Fitting a minibinder to the flagellar protein FliS

How can a binder cover an oily surface without stranding the polar groups mixed into it? This site on FliS from Planctomycetota sets leucines, isoleucines and aromatic rings beside acids and amides, which need partners if they lose their water. The binder is a helical protein of 83 residues.

Target sequence: MSNAYLEQEIMTLNPLQLLIKAYDAGITACNRKDEPKASAVLSELIDSLNFDYAEISNSLFRLYEYCMREVKSGNFEVPLKILKELRETWVQAQDNIRTEIPQPNNL

Starting binder: NKKRKKITKKLKKEYEKKIELVKKIIKAKEEGEEEEVAEELEGEDEEIVEILLGMSLKVLKPLLMILIFLIVHVNAIAKVYAN

Predicted structure:
């Protein structure tokens, strides 16, 4: 069986699942057209950004901020689509890592 | 708060270490220098290095992107761990 320590510490699955859950909360709020909750989730994602990795953080900031402007204007369809696509990207990455257990199981 | 800031600093250090390690291994695989890098990294992280060296680039590159994604959002992760 896979080494649970390595899955937790190297594969980073638990912290990634926390962020996927944040996307789920935003998606649920957008489906319900719940602007206060949708904007709160987006605000938390924006506030969480660490700009030491500026290229990626700036790109995510622009995307989250665009979604924020949209939900505050009462538009939920585009933010919903964006959050779903982001979530799926990270779910697929998680699944790819889980299925790539080191193959040469020597002996 | 102070608990959150301590957790944030710890997580940043851990993610930065893993990011640098995964970057070295990706470079070694792309340049065909895996054995040299494995010897360079002998010691403290040997078990982790062996497992990462066994992964393909198709897995290592998404892993690097995930680590960067986590360190970019480290304040959200620290907030959850502080509670």
């Amino acid at each position: 069986m896979s080494n649970a320590y390595l899955e937790q510490e190297i594969m980073t699955l638990n912290p990634l699942q926390l962020l996927i859950k944040a996307y789920d909360a935003g998606i649920t709020a957008c489906n319900r057209k719940d602007e206060p909750k949708a904007s709160a989730v987006l605000s938390e994602l924006i506030d969480s950004l660490n700009f030491d990795y500026a290229e990626i953080s700036n790109s995510l900031f622009r995307l989250y901020e665009y979604c924020m402007r949209e939900v505050k204007s009462g538009n939920f369809e585009v933010p919903l689509k964006i959050l779903k696509e982001l979530r799926e990207t990270w779910v697929q990455a998680q699944d790819n890592i889980r299925t790539e257990i080191p193959q040469p199981n020597n002996l | 708060n102070k608990k959150r800031k301590k957790i944030t600093k710890k997580l940043k250090k851990e993610y930065e270490k893993k990011i640098e390690l995964v970057k070295k291994i990706i470079k070694a695989k792309e340049e065909g220098e895996e054995e040299e890098v494995a010897e360079e990294l002998e010691g403290e992280d040997e078990e982790i290095v062996e497992i990462l060296l066994g992964m393909s680039l198709k897995v290592l590159k998404p892993l690097l992107m995930i680590l960067i994604f986590l360190i970019v959002h480290v304040n959200a992760i620290a907030k959850v761990y502080a509670n």

Every verdict on binding comes from a prediction of the interface, so structures and outcomes alike are computed, not measured. Each candidate is built on and compared with the working design, the best so far. Substitutions are always in the binder.

1. Problem: The binder's Ala76, in helix 4, only grazes target Leu19 and Ser48. What is your call on Ala76Arg: keep, cut or indifferent? Solution: Indifferent; predicted binding is about level, and alanine stays. Arginine reaches target Leu19 and Ala22 and forms a salt bridge with Glu44, but the cost of ordering a long side chain may cancel the benefit.

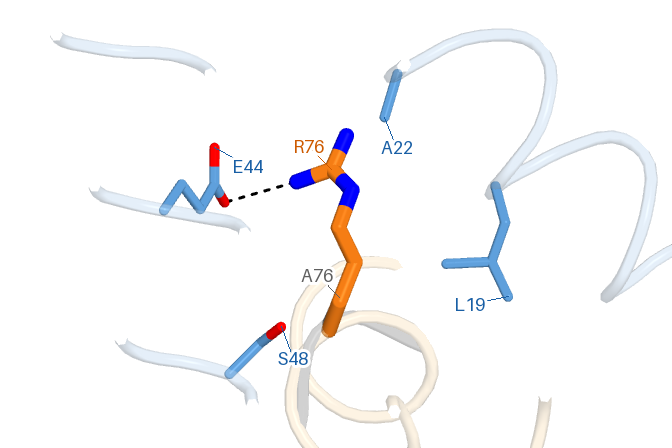
Ala76Arg, with the old side chain gray, the new one orange, and target Leu19, Ala22, Glu44 and Ser48 blue. Only one of the repeated predictions is pictured each time, with dashes for its possible hydrogen bonds; the text follows the consensus of the predictions, so the two can differ.

2. Problem: The binder's Phe69, also in helix 4, nestles among target Leu16, Leu19, Tyr23 and Trp90. Does Phe69Lys weaken or strengthen binding? Solution: It greatly weakens predicted binding, and no reliable pose emerges. A charge is probably costly to bury in this largely nonpolar pocket.

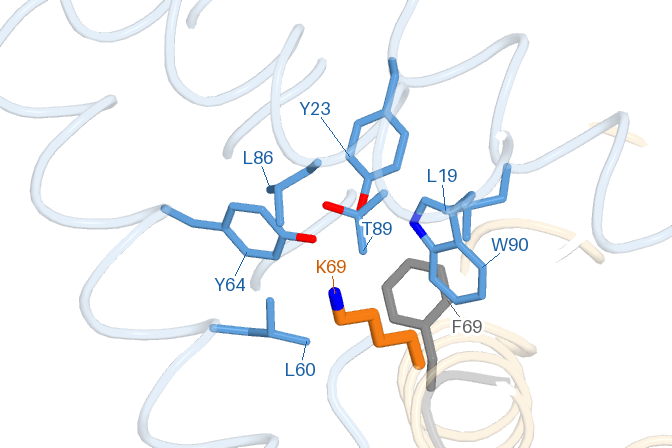
Phe69Lys beside target Leu19, Tyr23 and Trp90.

3. Problem: The binder's Ile66 lies against target Leu16, Trp90 and Ala93, while its Val72 touches target Ser57 and shares a backbone hydrogen bond with Asn50. Label Ile66Phe with Val72Arg as gain, loss or neutral. Solution: A large predicted loss, with no dependable placement of the binder. Either larger side chain could crowd the interface, and the pair leaves the blame unassigned.

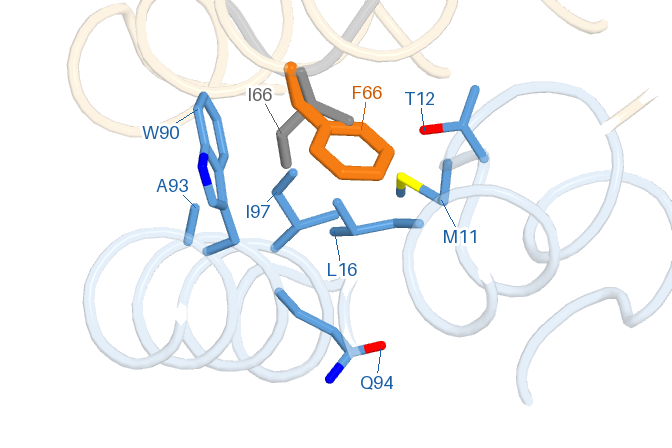
Ile66Phe, laid onto the earlier design's pose, near target Leu16, Trp90 and Ala93.

4. Problem: The binder's His73 contacts target Leu19, Leu49 and Tyr64, hydrogen bonding to the last. Might His73Tyr be expected to bind more poorly? Solution: Yes, poorer binding is expected, and the pose is uncertain. Tyrosine may be too long to reproduce histidine's hydrogen bond in the same space.

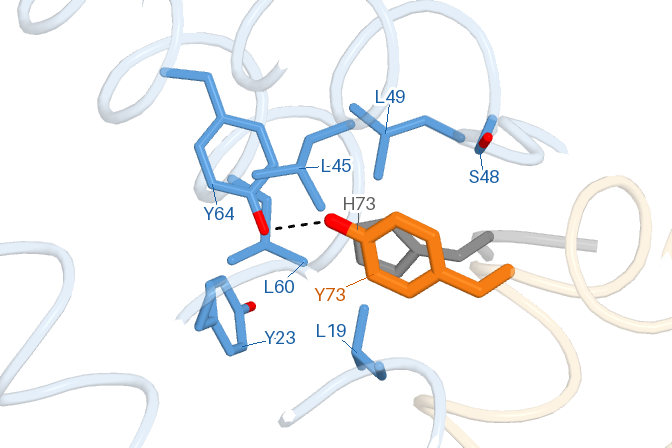
His73Tyr among target Leu19, Leu49 and Tyr64.

5. Problem: In helix 3, the binder's Ile48 rests on target Ile10. Make a call on Ile48Val: keep, cut or indifferent? Solution: Keep; predicted binding improves, and this becomes the working design. Valine just brushes target Tyr5, and binder Leu63 loses contact with target Ile10. These contacts do not explain the gain.

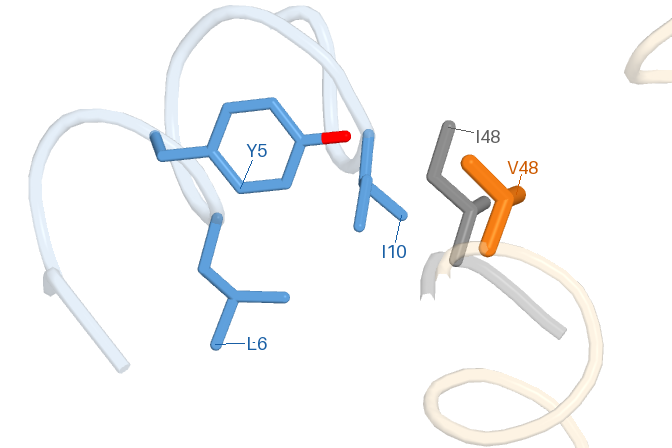
Ile48Val near target Tyr5, Leu6 and Ile10.

6. Problem: In helix 4, binder Val59 meets target Ile97 and Glu100, and binder Ile77 meets target Pro15. Does Val59Thr with Ile77Phe weaken or strengthen binding? Solution: It weakens modelled binding. Threonine keeps both neighbours and hydrogen bonds to target Glu100, while phenylalanine adds target Leu18 and Leu19. Among other shifts, binder Met55 and Leu63 leave target Met11, so local gains may come at the expense of fit elsewhere.

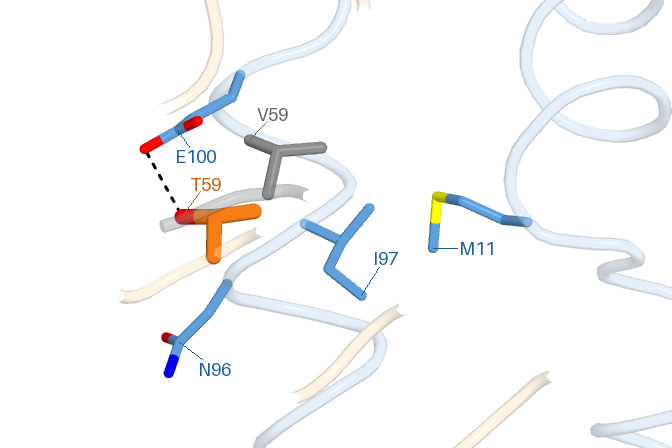
Val59Thr beside target Ile97 and Glu100.

7. Problem: Binder Ile51, in helix 3, touches target Met1, Leu6 and Ile10. Binder Val72 touches target Ile56 and Ser57 and bonds to the Asn50 backbone. Is Ile51Met with Val72Ser a gain, a loss or neutral? Solution: A large computed loss, without a trustworthy pose. Methionine is more flexible and serine more polar than the residues they replace, and either could loosen the packing.

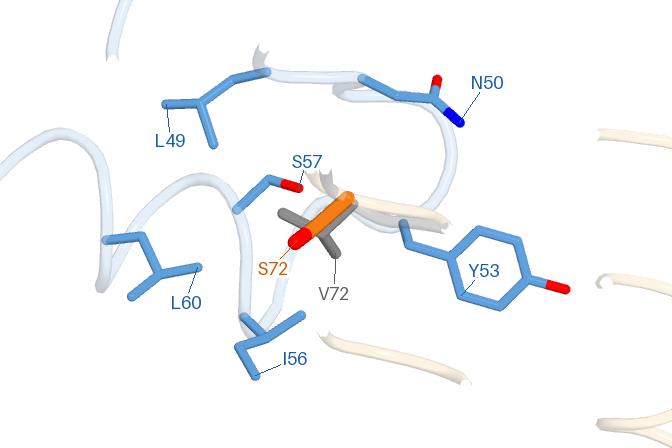
Val72Ser near target Asn50, Ile56 and Ser57.

8. Problem: The binder's Leu70 covers target Thr12 and Pro15. Might Leu70Asn bind more poorly? Solution: Yes, the prediction is poorer. Asparagine hydrogen bonds to the backbone of target Thr12 but gives up leucine's packing. An amide already bonds well to water, so the new bond probably cannot repay the lost nonpolar contact.

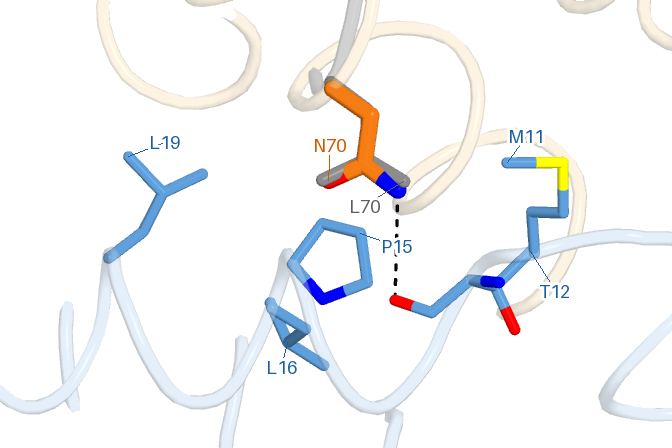
Leu70Asn beside target Thr12 and Pro15.

9. Problem: Binder Glu47, in helix 3, skims target Met1 and Tyr5, and binder Phe69 sits among target Leu16, Leu19, Tyr23 and Trp90. Keep, cut or indifferent for Glu47Asp with Phe69Ile? Solution: Cut; predicted binding worsens. Aspartate meets target Leu6, but isoleucine retains only target Trp90, which binder Ile66 no longer touches. An underfilled pocket is a plausible cause, though neither substitution is isolated.

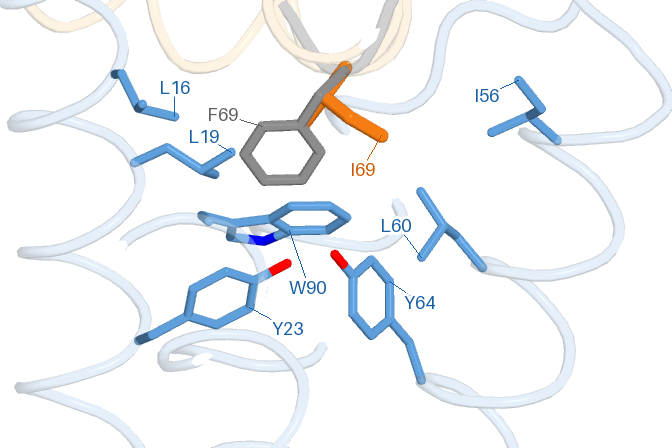
Phe69Ile among target Leu16, Leu19, Tyr23 and Trp90.

10. Problem: Near the end of helix 4, binder Val80 leans on target Leu18. Does Val80Leu weaken or strengthen binding? Solution: It weakens predicted binding. Leucine keeps the same partner, and distant binder Ile51 loses target Met1. The contacts offer no clear reason.

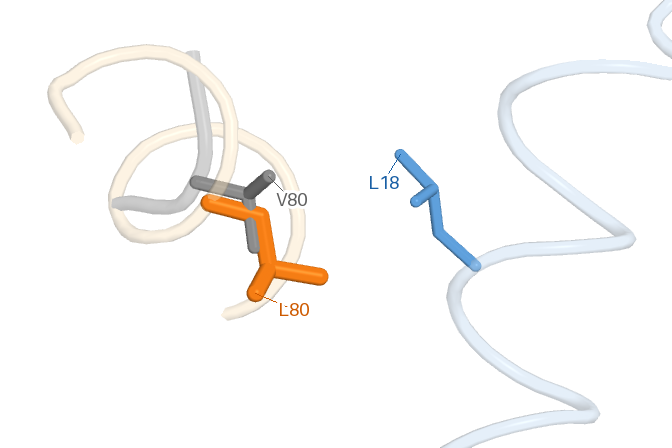
Val80Leu beside target Leu18.

11. Problem: Binder Lys18, in helix 1, hydrogen bonds to the backbone of target Glu9, and binder Phe69 fills the pocket by target Tyr23 and Trp90. Label Lys18Leu with Phe69Val as gain, loss or neutral. Solution: A large predicted loss, leaving the pose unresolved. Leucine cannot make lysine's hydrogen bond and valine lacks the ring's reach, so both may contribute.

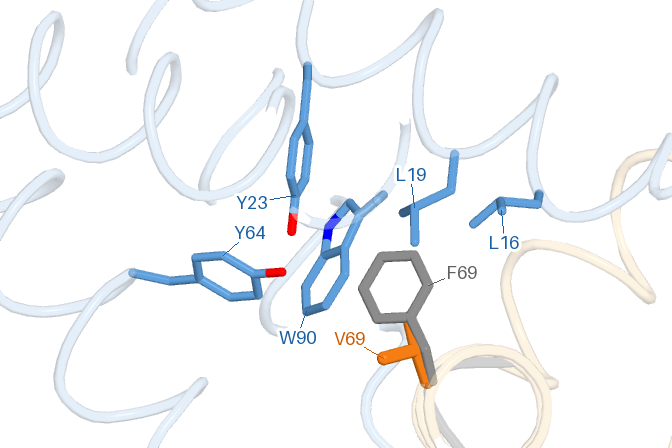
Phe69Val among target Leu16, Leu19, Tyr23 and Trp90.

12. Problem: Binder Met55, in a loop, contacts target Met11, and binder Val59 contacts target Ile97 and Glu100. Might Met55Leu with Val59Ala bind more poorly? Solution: No; it is predicted to bind better, and both enter the working design. Leucine keeps target Met11, and alanine keeps only target Glu100. Binder Ser56 gains a backbone hydrogen bond to that glutamate, and binder Pro62 meets target Asn96. Together the substitutions may let this stretch settle closer.

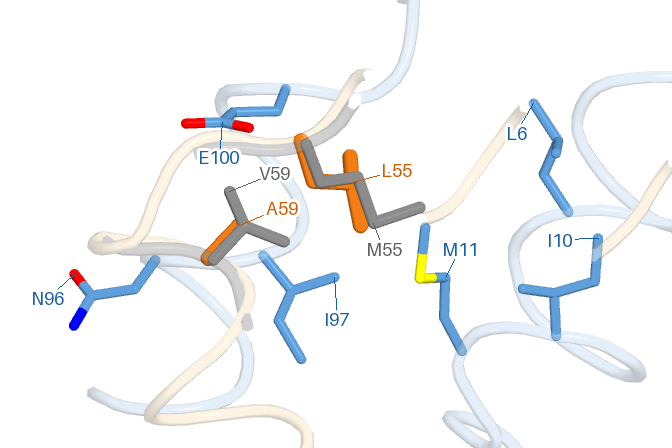
Val59Ala and Met55Leu near target Met11, Ile97 and Glu100.

13. Problem: Binder Val72 still sits against target Ile56 and Ser57, its backbone bonded to target Asn50. What is your call on Val72Ser alone: keep, cut or indifferent? Solution: Cut; computed binding worsens sharply. The backbone bond survives, but the side chain's packing disappears, and binder Leu55 and Leu63 lose target Met11. A hydroxyl may be unwelcome in this sheltered spot. Serine alone could therefore account for the seventh candidate's result.

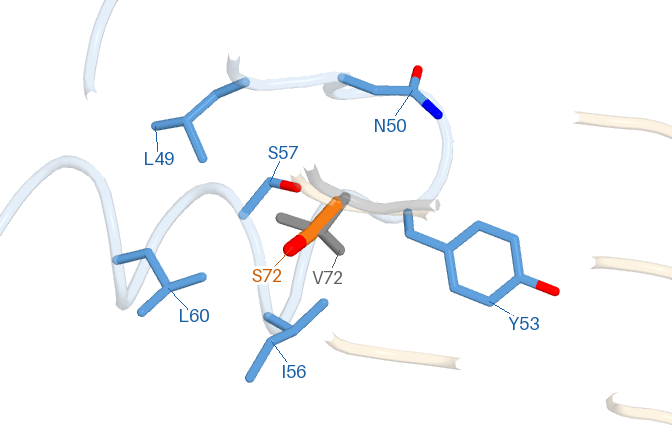
Val72Ser with target Asn50, Tyr53, Ile56 and Ser57.

14. Problem: Binder Ile51 lies on target Leu6 and Ile10, and binder Leu70 on target Thr12 and Pro15. Does Ile51Lys with Leu70Val weaken or strengthen binding? Solution: Neither; predicted binding is about steady, and the working design stands. Both new residues keep those partners. Lysine's hydrocarbon stem probably stands in for isoleucine, while valine, unlike asparagine, preserves a nonpolar surface.

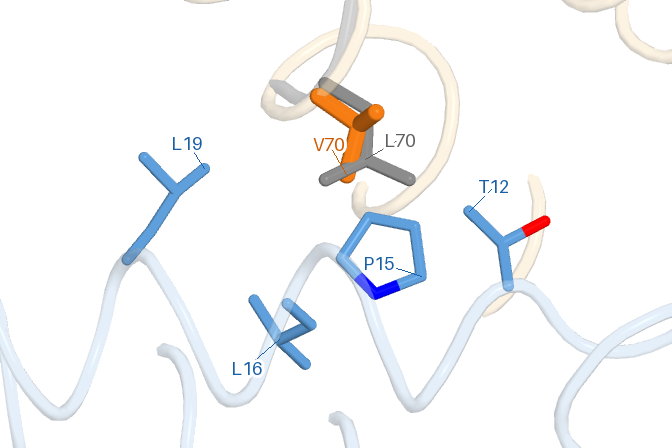
Leu70Val beside target Thr12 and Pro15.

15. Problem: Binder Ile19, in helix 1, scarcely reaches target Tyr53, and binder Phe69 contacts target Leu16, Leu19, Tyr23 and Trp90. Is Ile19Leu with Phe69Tyr a gain, a loss or neutral? Solution: A predicted loss. Leucine settles against target Tyr53, and tyrosine hydrogen bonds to target Tyr23 and Trp90 while trading Leu16 for Leu60. Burying the hydroxyl may cost more than those bonds return, although the leucine could share responsibility.

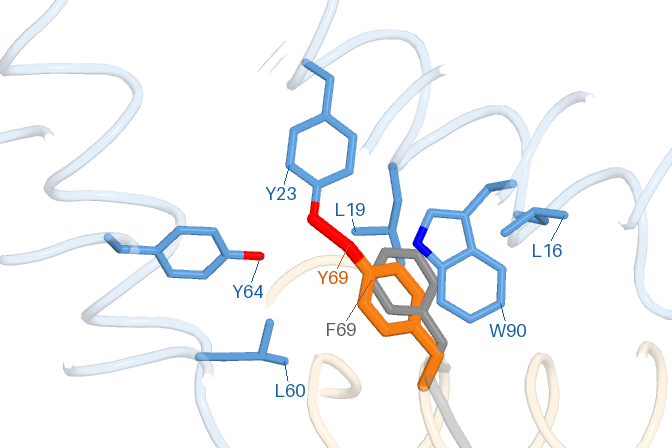
Phe69Tyr among target Leu16, Tyr23, Leu60 and Trp90.

16. Problem: Early in helix 4, binder Pro62 faces target Ala93, Asn96 and Ile97. Might Pro62Tyr bind more poorly? Solution: No; better binding is expected, and tyrosine joins the working design. It keeps the same neighbours, and binder Lys58 gains a hydrogen bond to target Asn96. The ring may cover more surface, and restoring the backbone NH that proline lacks may steady the helix.

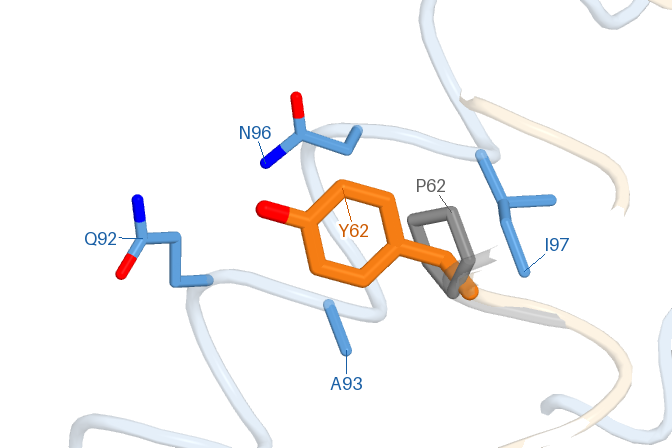
Pro62Tyr beside target Ala93, Asn96 and Ile97.

17. Problem: Binder Val72 now touches target Tyr53, Ile56 and Ser57 and bonds to the Asn50 backbone, while binder Ala76 grazes target Leu19 and Ser48. Keep, cut or indifferent for Val72Ala with Ala76Gly? Solution: Keep; predicted binding improves, and both are carried forward. Alanine retains target Ile56 and the backbone bond, and glycine adds a backbone bond with target Ser48. Binder Lys12 and Glu16 engage target Tyr53, although some contacts go, including the bond from binder Lys58. Smaller residues may let the backbones approach, which suggests that serine's trouble is polarity more than size.

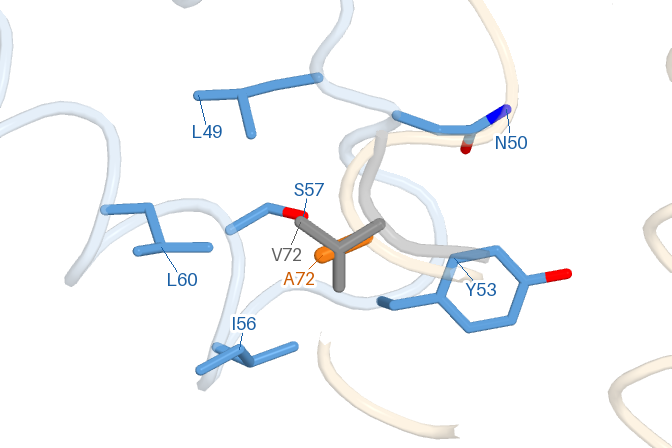
Val72Ala near target Asn50, Tyr53 and Ile56.

18. Problem: Binder Thr8, in helix 1, lightly touches target Asn50, and binder Ser56, in the loop, hydrogen bonds to target Glu100 through both backbone and side chain. Does Thr8Tyr with Ser56Lys weaken or strengthen binding? Solution: It weakens modelled binding. Tyrosine bonds to target Asn50. Lysine lies against target Glu100 and keeps the backbone bond, but forms no salt bridge. Losing serine's side-chain bond may matter, as may the loss of a salt bridge between binder Lys18 and target Glu9.

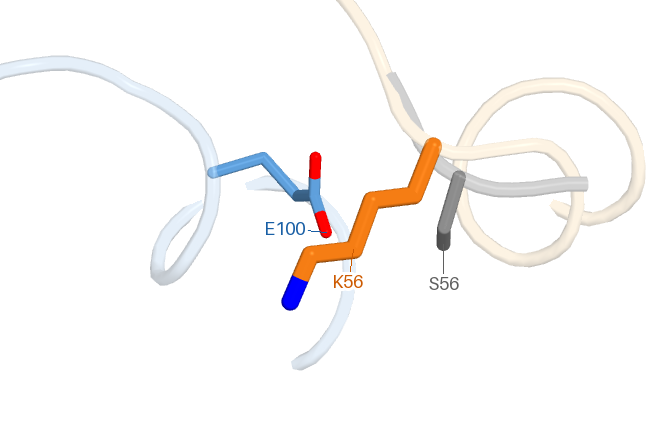
Ser56Lys beside target Glu100.

The best design is the seventeenth candidate, carrying Ile48Val, Met55Leu, Val59Ala, Pro62Tyr, Val72Ala and Ala76Gly. Its predicted binding is far better than that of the start, and its interface is modelled with confidence.

Final binder: NKKRKKITKKLKKEYEKKIELVKKIIKAKEEGEEEEVAEELEGEDEEVVEILLGLSLKALKYLLMILIFLIAHVNGIAKVYAN

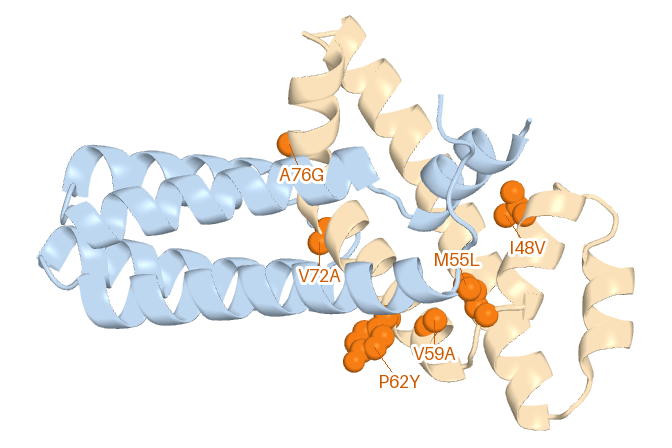
The final complex, with the target pale blue, the binder pale orange and side chains that differ from the start as orange spheres.

For this target, the predictions favor an interface carried by the binder's helix 4. They prefer phenylalanine at position 69, among target Leu16, Leu19, Tyr23 and Trp90. Every candidate replacing it fares worse, although only lysine is tried alone. They also prefer histidine to tyrosine at 73, facing target Tyr64, a nonpolar side chain at 70, over target Thr12 and Pro15, and tyrosine to proline at 62, along target Ala93, Asn96 and Ile97.

Around this core, the predictions favor compact binder residues: valine at 48 and 80, alanine at 59 paired with leucine at 55, and alanine at 72 paired with glycine at 76, where the backbone bonds to target Asn50 and Ser48. Polar contacts complete the modelled interface, with binder Ser56 bonded to target Glu100, and binder Lys12, Lys18 and Lys79 paired with target Asp52, Glu9 and Glu44, respectively.

The predictions advise against lysine at binder position 69, asparagine at 70 and serine at 72, and against trading a snug nonpolar fit for an extra hydrogen bond.